# Designing a minibinder for a Rosaceae NB-ARC domain-containing protein

The target is an NB-ARC domain-containing protein from Rosaceae.

Target sequence: MASCSKLDTLPHGMNLNSHEKLSIAYCNGLTPILEQGLSSNLTHLTIWKPYNCKPLSHWGLTLNRLTSLKELWLGGVDLRLSSFPPEGEEMLLPKSLIILNISDFPNLRHPSSQGYRFLTSLESLEICDCPKLEYFPEDLALSLTQLRIYDHCPVLRKRYKPGNAKDWAIIAHIPYIDIGDLPLEQ

Starting design: MYSKKKVDVPVPMEEDGKEVLAEVELEIDYEKKTVKAKYEYDGKIVEKEIPFESEFGKKLYDLAKRLGR

Predicted starting complex, target first:
């Protein structure tokens, strides 16, 4: 979509209230865009490695209001976050969601206790470069057709490998599993 | 070894001394260690070849690899 480093407002011809797709990467100054509020017509949201971004809990955005959202791609949006999504009723992920990609959360340890409550139809979960994440929200495995865990996710990779029968059984039914090979430090 | 990918995120390319937001097709060339960016500017197809190790090249590589389709 647009580089936030250039925005007092979005480029000419853009109207956030009418867009179905919003994709922003490597942007500075994302906060004014999020404070406007995002259109309920939004079906695709990508926010990828922004500069100087406020913590996710401060975005003034309630994810559950995005009732048409099908795809959510968040990379490096909150480098201090320990639980995704942040706790709170306003942070519940919308039930319409089909694809979730979370990437570059270096301090993320656990899924939030309530954030996935309505995600009974999620088909694809992708987790990339979340080195401290210990497990994903395992109830999601019931609906998944695709699970990808790749790049630097050593704790997840140790947990969900085929040789660890108890945890592997949670995901073994998923038709497409891609748990990428990264060298383990130890 | 080449991989062509379209990227949905607008990319700020430089043309005529100013920044232009473009919809780009990225081609990763692992032998040259470059990303080729192909886009339309002023009614013409433009191609630029950017090294992986440059700051801009690192971002293009990441976009192609993670967000390209």
């Amino acid at each position: 979509m647009a580089s936030c480093s250039k925005l007092d407002t979005l480029p000419h011809g853009m109207n956030l209230n009418s867009h179905e797709k919003l994709s922003i990467a490597y942007c500075n100054g994302l906060t004014p865009i999020l404070e406007q509020g995002l259109s309920s017509n939004l079906t695709h949201l990508t926010i990828w490695k922004p500069y100087n971004c406020k913590p996710l809990s401060h975005w003034g955005l309630t994810l559950n209001r995005l009732t048409s959202l099908k795809e959510l791609w968040l990379g490096g949006v909150d480098l201090r976050l320990s639980s995704f999504p942040p706790e709170g009723e306003e942070m519940l992920l919308p039930k319409s969601l089909i694809i979730l990609n979370i990437s570059d959360f270096p301090n993320l340890r656990h899924p939030s206790s309530q954030g996935y409550r309505f995600l009974t139809s999620l088909e694809s979960l992708e987790i990339c470069d979340c080195p401290k994440l210990e497990y994903f929200p395992e109830d999601l495995a019931l609906s998944l057709t695709q699970l990808r865990i790749y790049d630097h996710c050593p704790v997840l990779r140790k947990r969900y490998k085929p040789g660890n029968a108890k945890d592997w059984a949670i995901i073994a039914h998923i038709p497409y599993i891609d748990i990428g090979d990264l060298p383990l430090e130890q | 070894m080449y991989s062509k990918k379209k990227v949905d995120v607008p990319v700020p390319m430089e043309e005529d001394g100013k920044e232009v937001l473009a919809e780009v097709e990225l081609e990763i060339d692992y032998e040259k260690k470059t990303v080729k960016a192909k886009y339309e500017y002023d009614g013409k197809i433009v191609e630029k070849e950017i090294p992986f190790e440059s700051e801009f090249g690192k971002k293009l590589y990441d976009l192609a690899k993670r967000l390209g389709r």

All structures and effects on binding below are computed rather than measured, and the predictions may be mistaken.

## The middle of the helix

The first design makes the edit Asp62Tyr in the binder's helix, where the aspartate hydrogen-bonds to target Tyr26 and Trp48 and forms a salt bridge with Lys49. It ranks far lower than its parent, the best design so far. No reliable placement on the target emerges, probably because a bulky, neutral ring cannot replace those polar links.

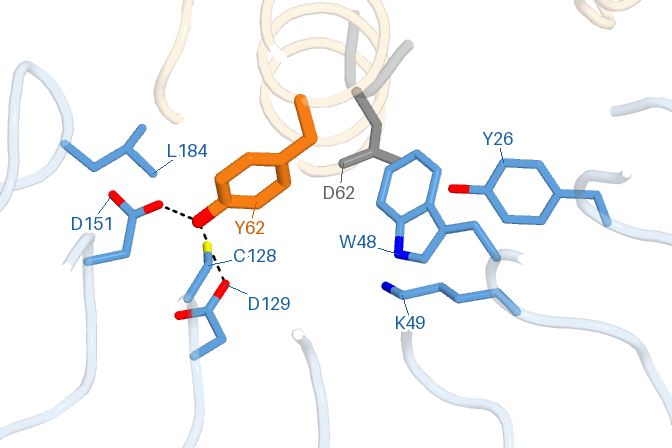
Asp62Tyr near target Tyr26, Trp48 and Lys49, with the old side chain gray, the new one orange and target residues blue. Throughout, dashed lines are the polar contacts of just the one model drawn; the text goes by what most predictions agree on, which may be fewer bonds.

The next design combines Asp62Gly, Leu63Phe and Arg66Gly. Leu63 rests on target Tyr26, while Arg66 lies against Trp48 and Cys128 and pairs with Asp151. The set is predicted to be very harmful, and the binding pose is again uncertain. Glycine removes the charged side chains and tends to loosen helices, though no single edit can be blamed.

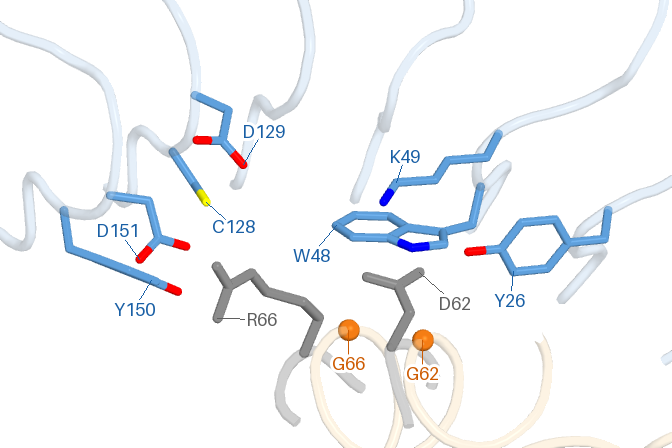
Arg66Gly and Asp62Gly, laid onto the parent's pose, near target Trp48, Lys49 and Asp151.

## The strands

Pro10Leu changes a first-strand residue that touches only target Met1. The edit is expected to help and is carried forward. The pose shifts: the leucine meets target Pro11, Met14 and Ile24, and its backbone hydrogen-bonds to that of Ser23 and Ala25. Proline lacks an amide hydrogen, so replacing it probably lets the binder's strand pair with the target's.

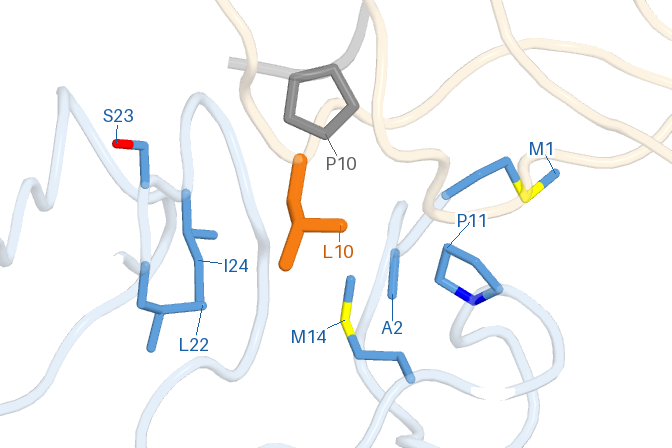
Pro10Leu among target Met1, Pro11, Met14, Ser23 and Ile24.

In the second strand, Glu23Asp shortens a side chain that lies against target Met14. The ranking hardly moves, and the parent stays. The aspartate only grazes target Pro11, suggesting that the glutamate's contact contributes little.

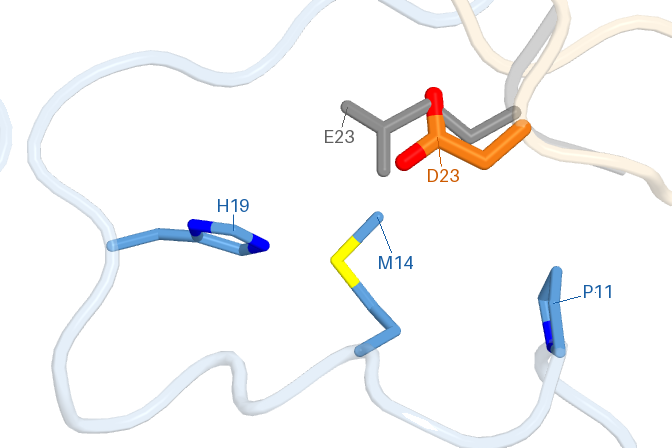
Glu23Asp beside target Pro11, Met14 and His19.

## The helix and the acidic patch

Binder Arg66 now leans on target Trp48 and forms salt bridges with Asp104, Asp129 and Asp151. Arg66Lys is predicted to be harmless but brings no gain, so it is set aside. Lysine keeps all these partners except Asp151, and either positive side chain seems to serve.

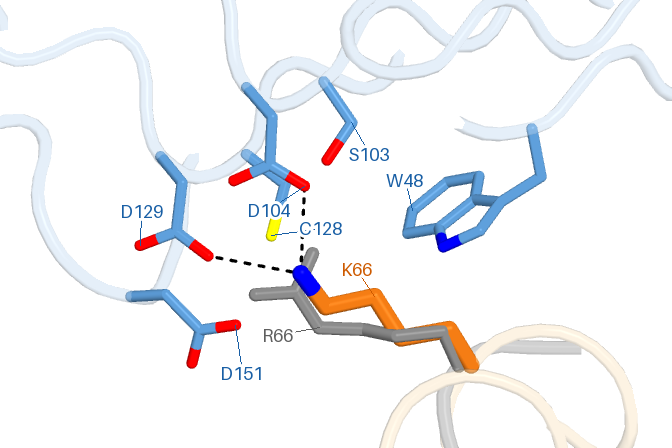
Arg66Lys facing target Trp48, Asp104, Asp129 and Asp151.

Glu23Asp and Arg66Lys return together with Ala64Val, which alters a helix residue with no lasting target contact. This design ranks higher and becomes the parent, with all three edits. Lys66 touches target Trp48 and Cys128 and pairs with Asp104 and Asp129, while binder Leu21 moves from target Cys4 to Cys27. Val64 still makes no steady contact. It is the only new edit, but it is never tested alone, so the gain belongs to the combination.

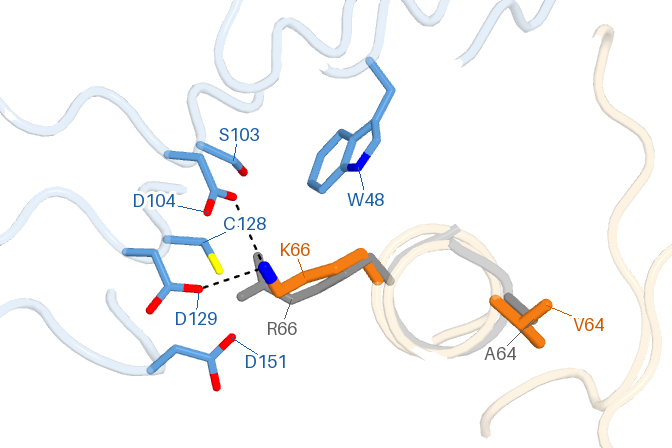
Arg66Lys and Ala64Val, with target Trp48, Asp104, Cys128 and Asp129.

## The hydrophobic face and its margins

Leu63Trp enlarges a helix residue seated against target Ala25, Tyr26 and Trp48. It is expected to hurt badly. The tryptophan keeps those neighbors and adds Ser23 and Thr46, so touching more of the target is not enough. Its shape may fit this spot poorly.

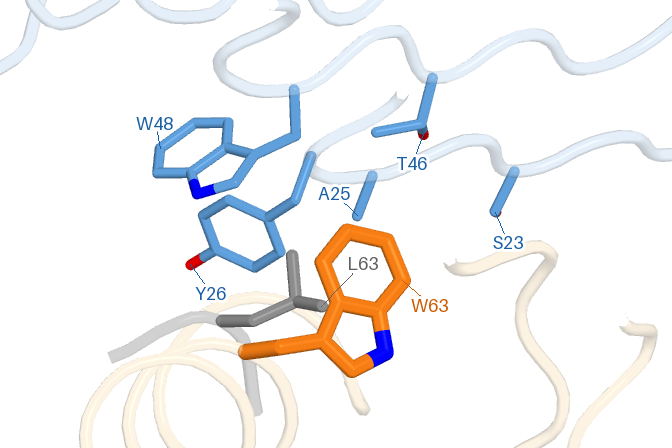
Leu63Trp against target Ser23, Ala25, Tyr26, Thr46 and Trp48.

Val9Tyr, Leu63Val and Arg69Glu come as a set. In the parent, Val9 lies along target Ser23, Ile24 and Ala25, Leu63 fills the spot just described, and the terminal Arg69 touches Trp73 and Tyr150. The design ranks far lower. Tyr9 trades Ile24 and Ala25 for Thr46, Val63 retains only Tyr26, and Glu69 loses steady contact. Any of these losses could contribute.

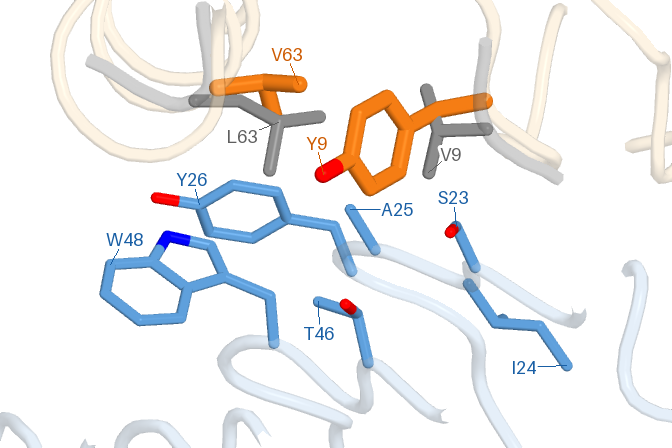
Val9Tyr and Leu63Val near target Ser23, Ile24, Ala25, Tyr26 and Thr46.

Leu21Lys puts a charge on the second strand, where the leucine touches target Cys27. The edit is predicted to be harmful. Lysine lies against Cys4 instead, and binder Leu10 loses target Met14. A nonpolar side chain probably suits this cysteine-lined edge better.

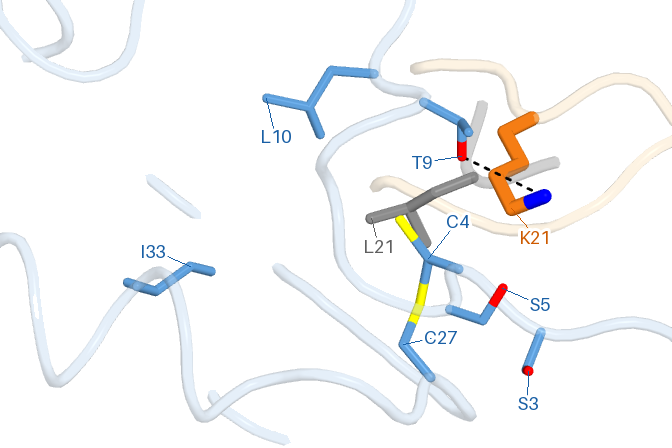
Leu21Lys near target Cys4 and Cys27.

Nearby, Glu19Ile replaces a binder residue that has no consistent partner on the target. The design ranks about level with the parent and is not kept. Isoleucine reaches target Ala2, but this peripheral contact apparently adds little.

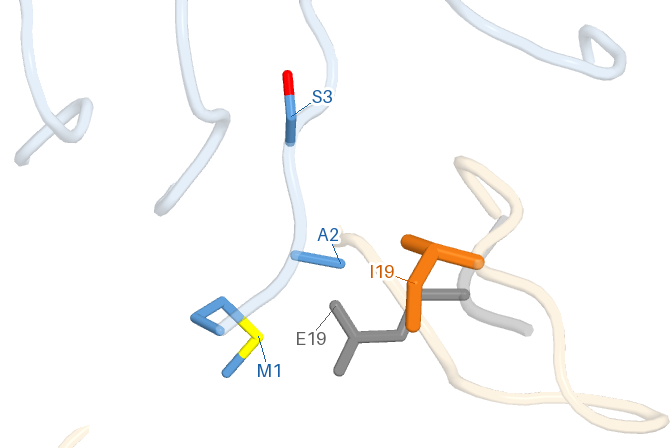
Glu19Ile beside target Met1, Ala2 and Ser3.

Late in the helix, Leu67 sits on target Thr46 and Trp73. Changing it with Leu67Glu is expected to hurt a great deal. The glutamate just brushes Thr46 and leaves Trp73, likely because a carboxylate is a poor partner for this largely nonpolar surface.

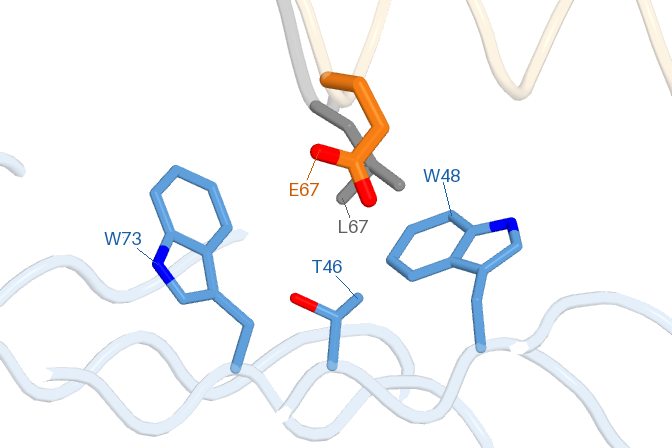
Leu67Glu near target Thr46, Trp48 and Trp73.

Another design joins Val9Arg, Leu63Trp and Lys66Asn, altering the binder's contacts with target Ser23 to Ala25, with Tyr26 and Trp48, and with Asp104 and Asp129. It ranks far below the parent. Arg9 and Asn66 only skim the target, the salt bridges at 66 vanish, and Trp63 touches just Ser23 and Ala25. Since Leu63Trp alone already ranks far lower, the cost of the other edits is unknown.

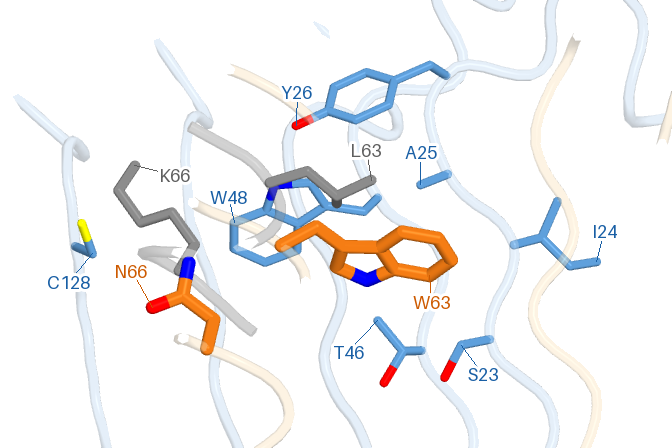
Leu63Trp and Lys66Asn, with target Ser23, Ala25, Tyr26, Trp48 and Cys128.

Leu63Met swaps the leucine on target Ala25, Tyr26 and Trp48 for an unbranched side chain of similar size. The predicted harm is large. Methionine touches the same residues, so the contacts do not explain the drop. With larger and smaller replacements also appearing only in lower-ranked designs, leucine's particular shape may matter.

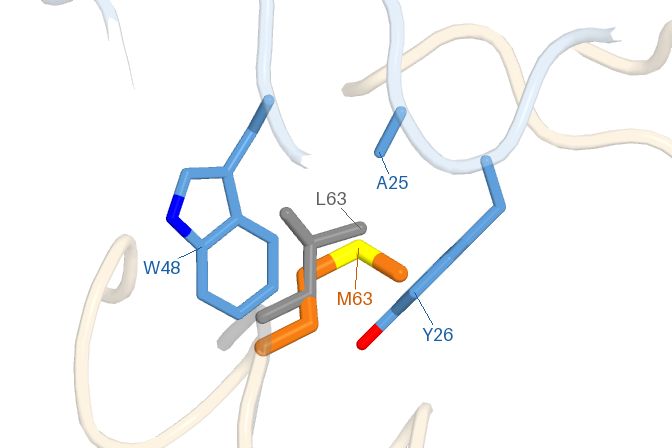
Leu63Met against target Ala25, Tyr26 and Trp48.

On the second strand, Asp23Ile replaces a residue in only faint contact with target Pro11 and Met14. This design ranks lower. Isoleucine settles against Met14, which leaves the decline unexplained by contacts, although both acidic residues fare better here.

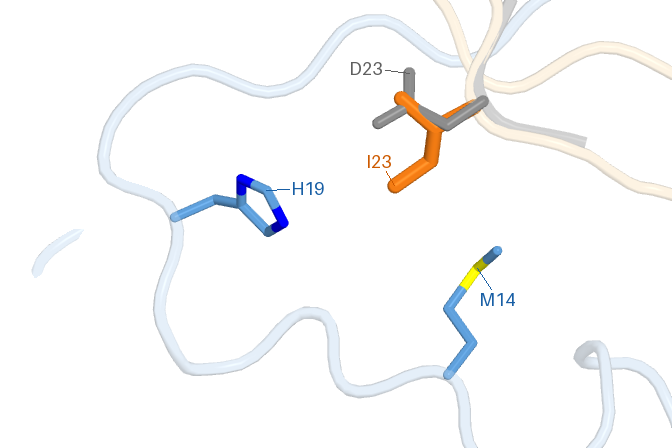
Asp23Ile near target Met14 and His19.

## The helix's charged flank and the first strand

Lys65Arg changes a helix residue that makes no sustained contact with the target. The edit is predicted to be helpful and enters the parent. Arginine forms a salt bridge with target Asp151, the partner given up when position 66 became lysine. Its longer reach and broad charged group probably make that pairing possible.

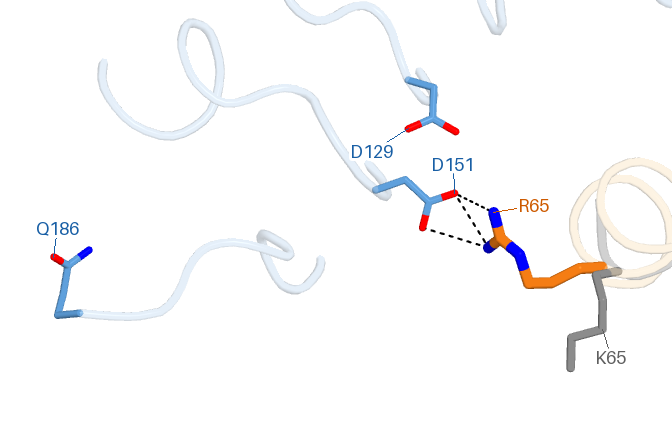
Lys65Arg near target Asp129, Asp151 and Gln186.

Asp8Glu, Asp62Leu and Leu67Ala are made together. Binder Asp8 grazes target Ser23, Asp62 pairs with Lys49 while sitting near the like charges of Asp104 and Asp129, and Leu67 covers Thr46, Trp48 and Trp73. The combination is expected to hurt. Glu8 changes little, Leu62 gives up the salt bridge and rests on Trp48, and Ala67 keeps only Trp73. Binder Arg65 also loses target Asp151. The lost charge pairs and thinner packing are plausible causes, but cannot be separated.

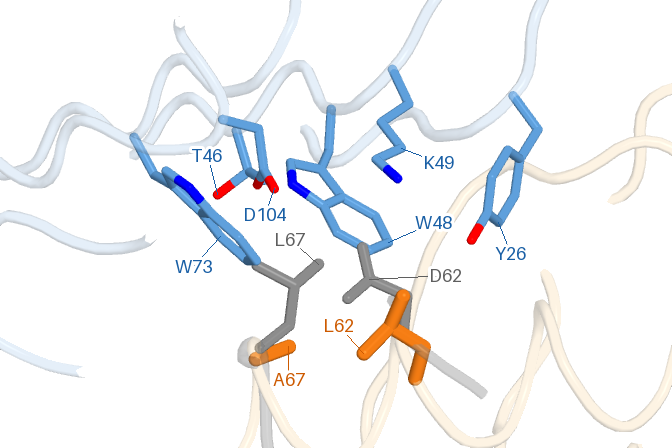
Asp62Leu and Leu67Ala, with target Thr46, Trp48, Lys49 and Trp73.

Val9Tyr now appears alone, replacing the valine that lies along target Ser23, Ile24 and Ala25. The design falls far down the ranking. As before, tyrosine keeps Ser23 and reaches Thr46 but loses Ile24 and Ala25. The ring is probably too large to sit snugly where the strands meet.

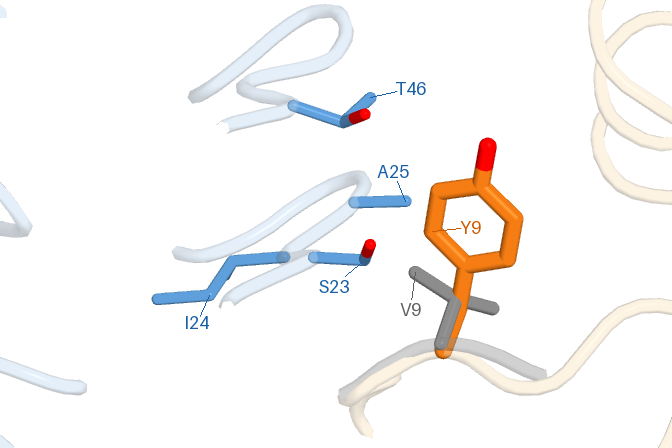
Val9Tyr near target Ser23, Ile24, Ala25 and Thr46.

## The whole interface

The best design is the one that adds Lys65Arg to Pro10Leu, Glu23Asp, Ala64Val and Arg66Lys. It ranks far higher than the start, and its interface is predicted with confidence.

Final design: MYSKKKVDVLVPMEEDGKEVLADVELEIDYEKKTVKAKYEYDGKIVEKEIPFESEFGKKLYDLVRKLGR

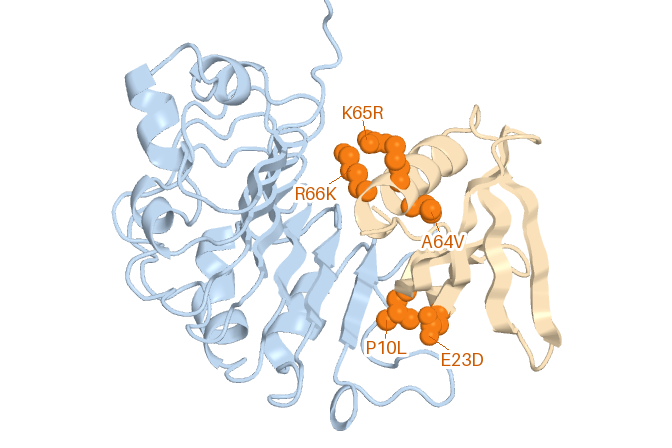
The final complex, with the target pale blue, the binder pale orange and side chains that differ from the start as orange spheres.

The predictions favor a binder strand that pairs with the target's Ser23 to Ala25. This calls for a compact valine at binder position 9 and, at 10, a residue such as leucine that offers a free backbone amide and nonpolar contact with target Pro11, Met14 and Ile24. On the second strand, leucine is preferred to lysine at 21 and an acidic residue to isoleucine at 23, while 19 accepts glutamate or isoleucine.

On the helix, they favor leucine at 63 against target Ala25, Tyr26 and Trp48, and leucine at 67 against Thr46, Trp48 and Trp73. Complementary charges border this core: binder Asp62 for target Lys49, lysine or arginine at 66 for Asp104 and Asp129, and arginine at 65 for Asp151. The changes to avoid are a bulky ring at 9 or 62, proline at 10, a negative charge at 67, and replacing Leu63, even with methionine.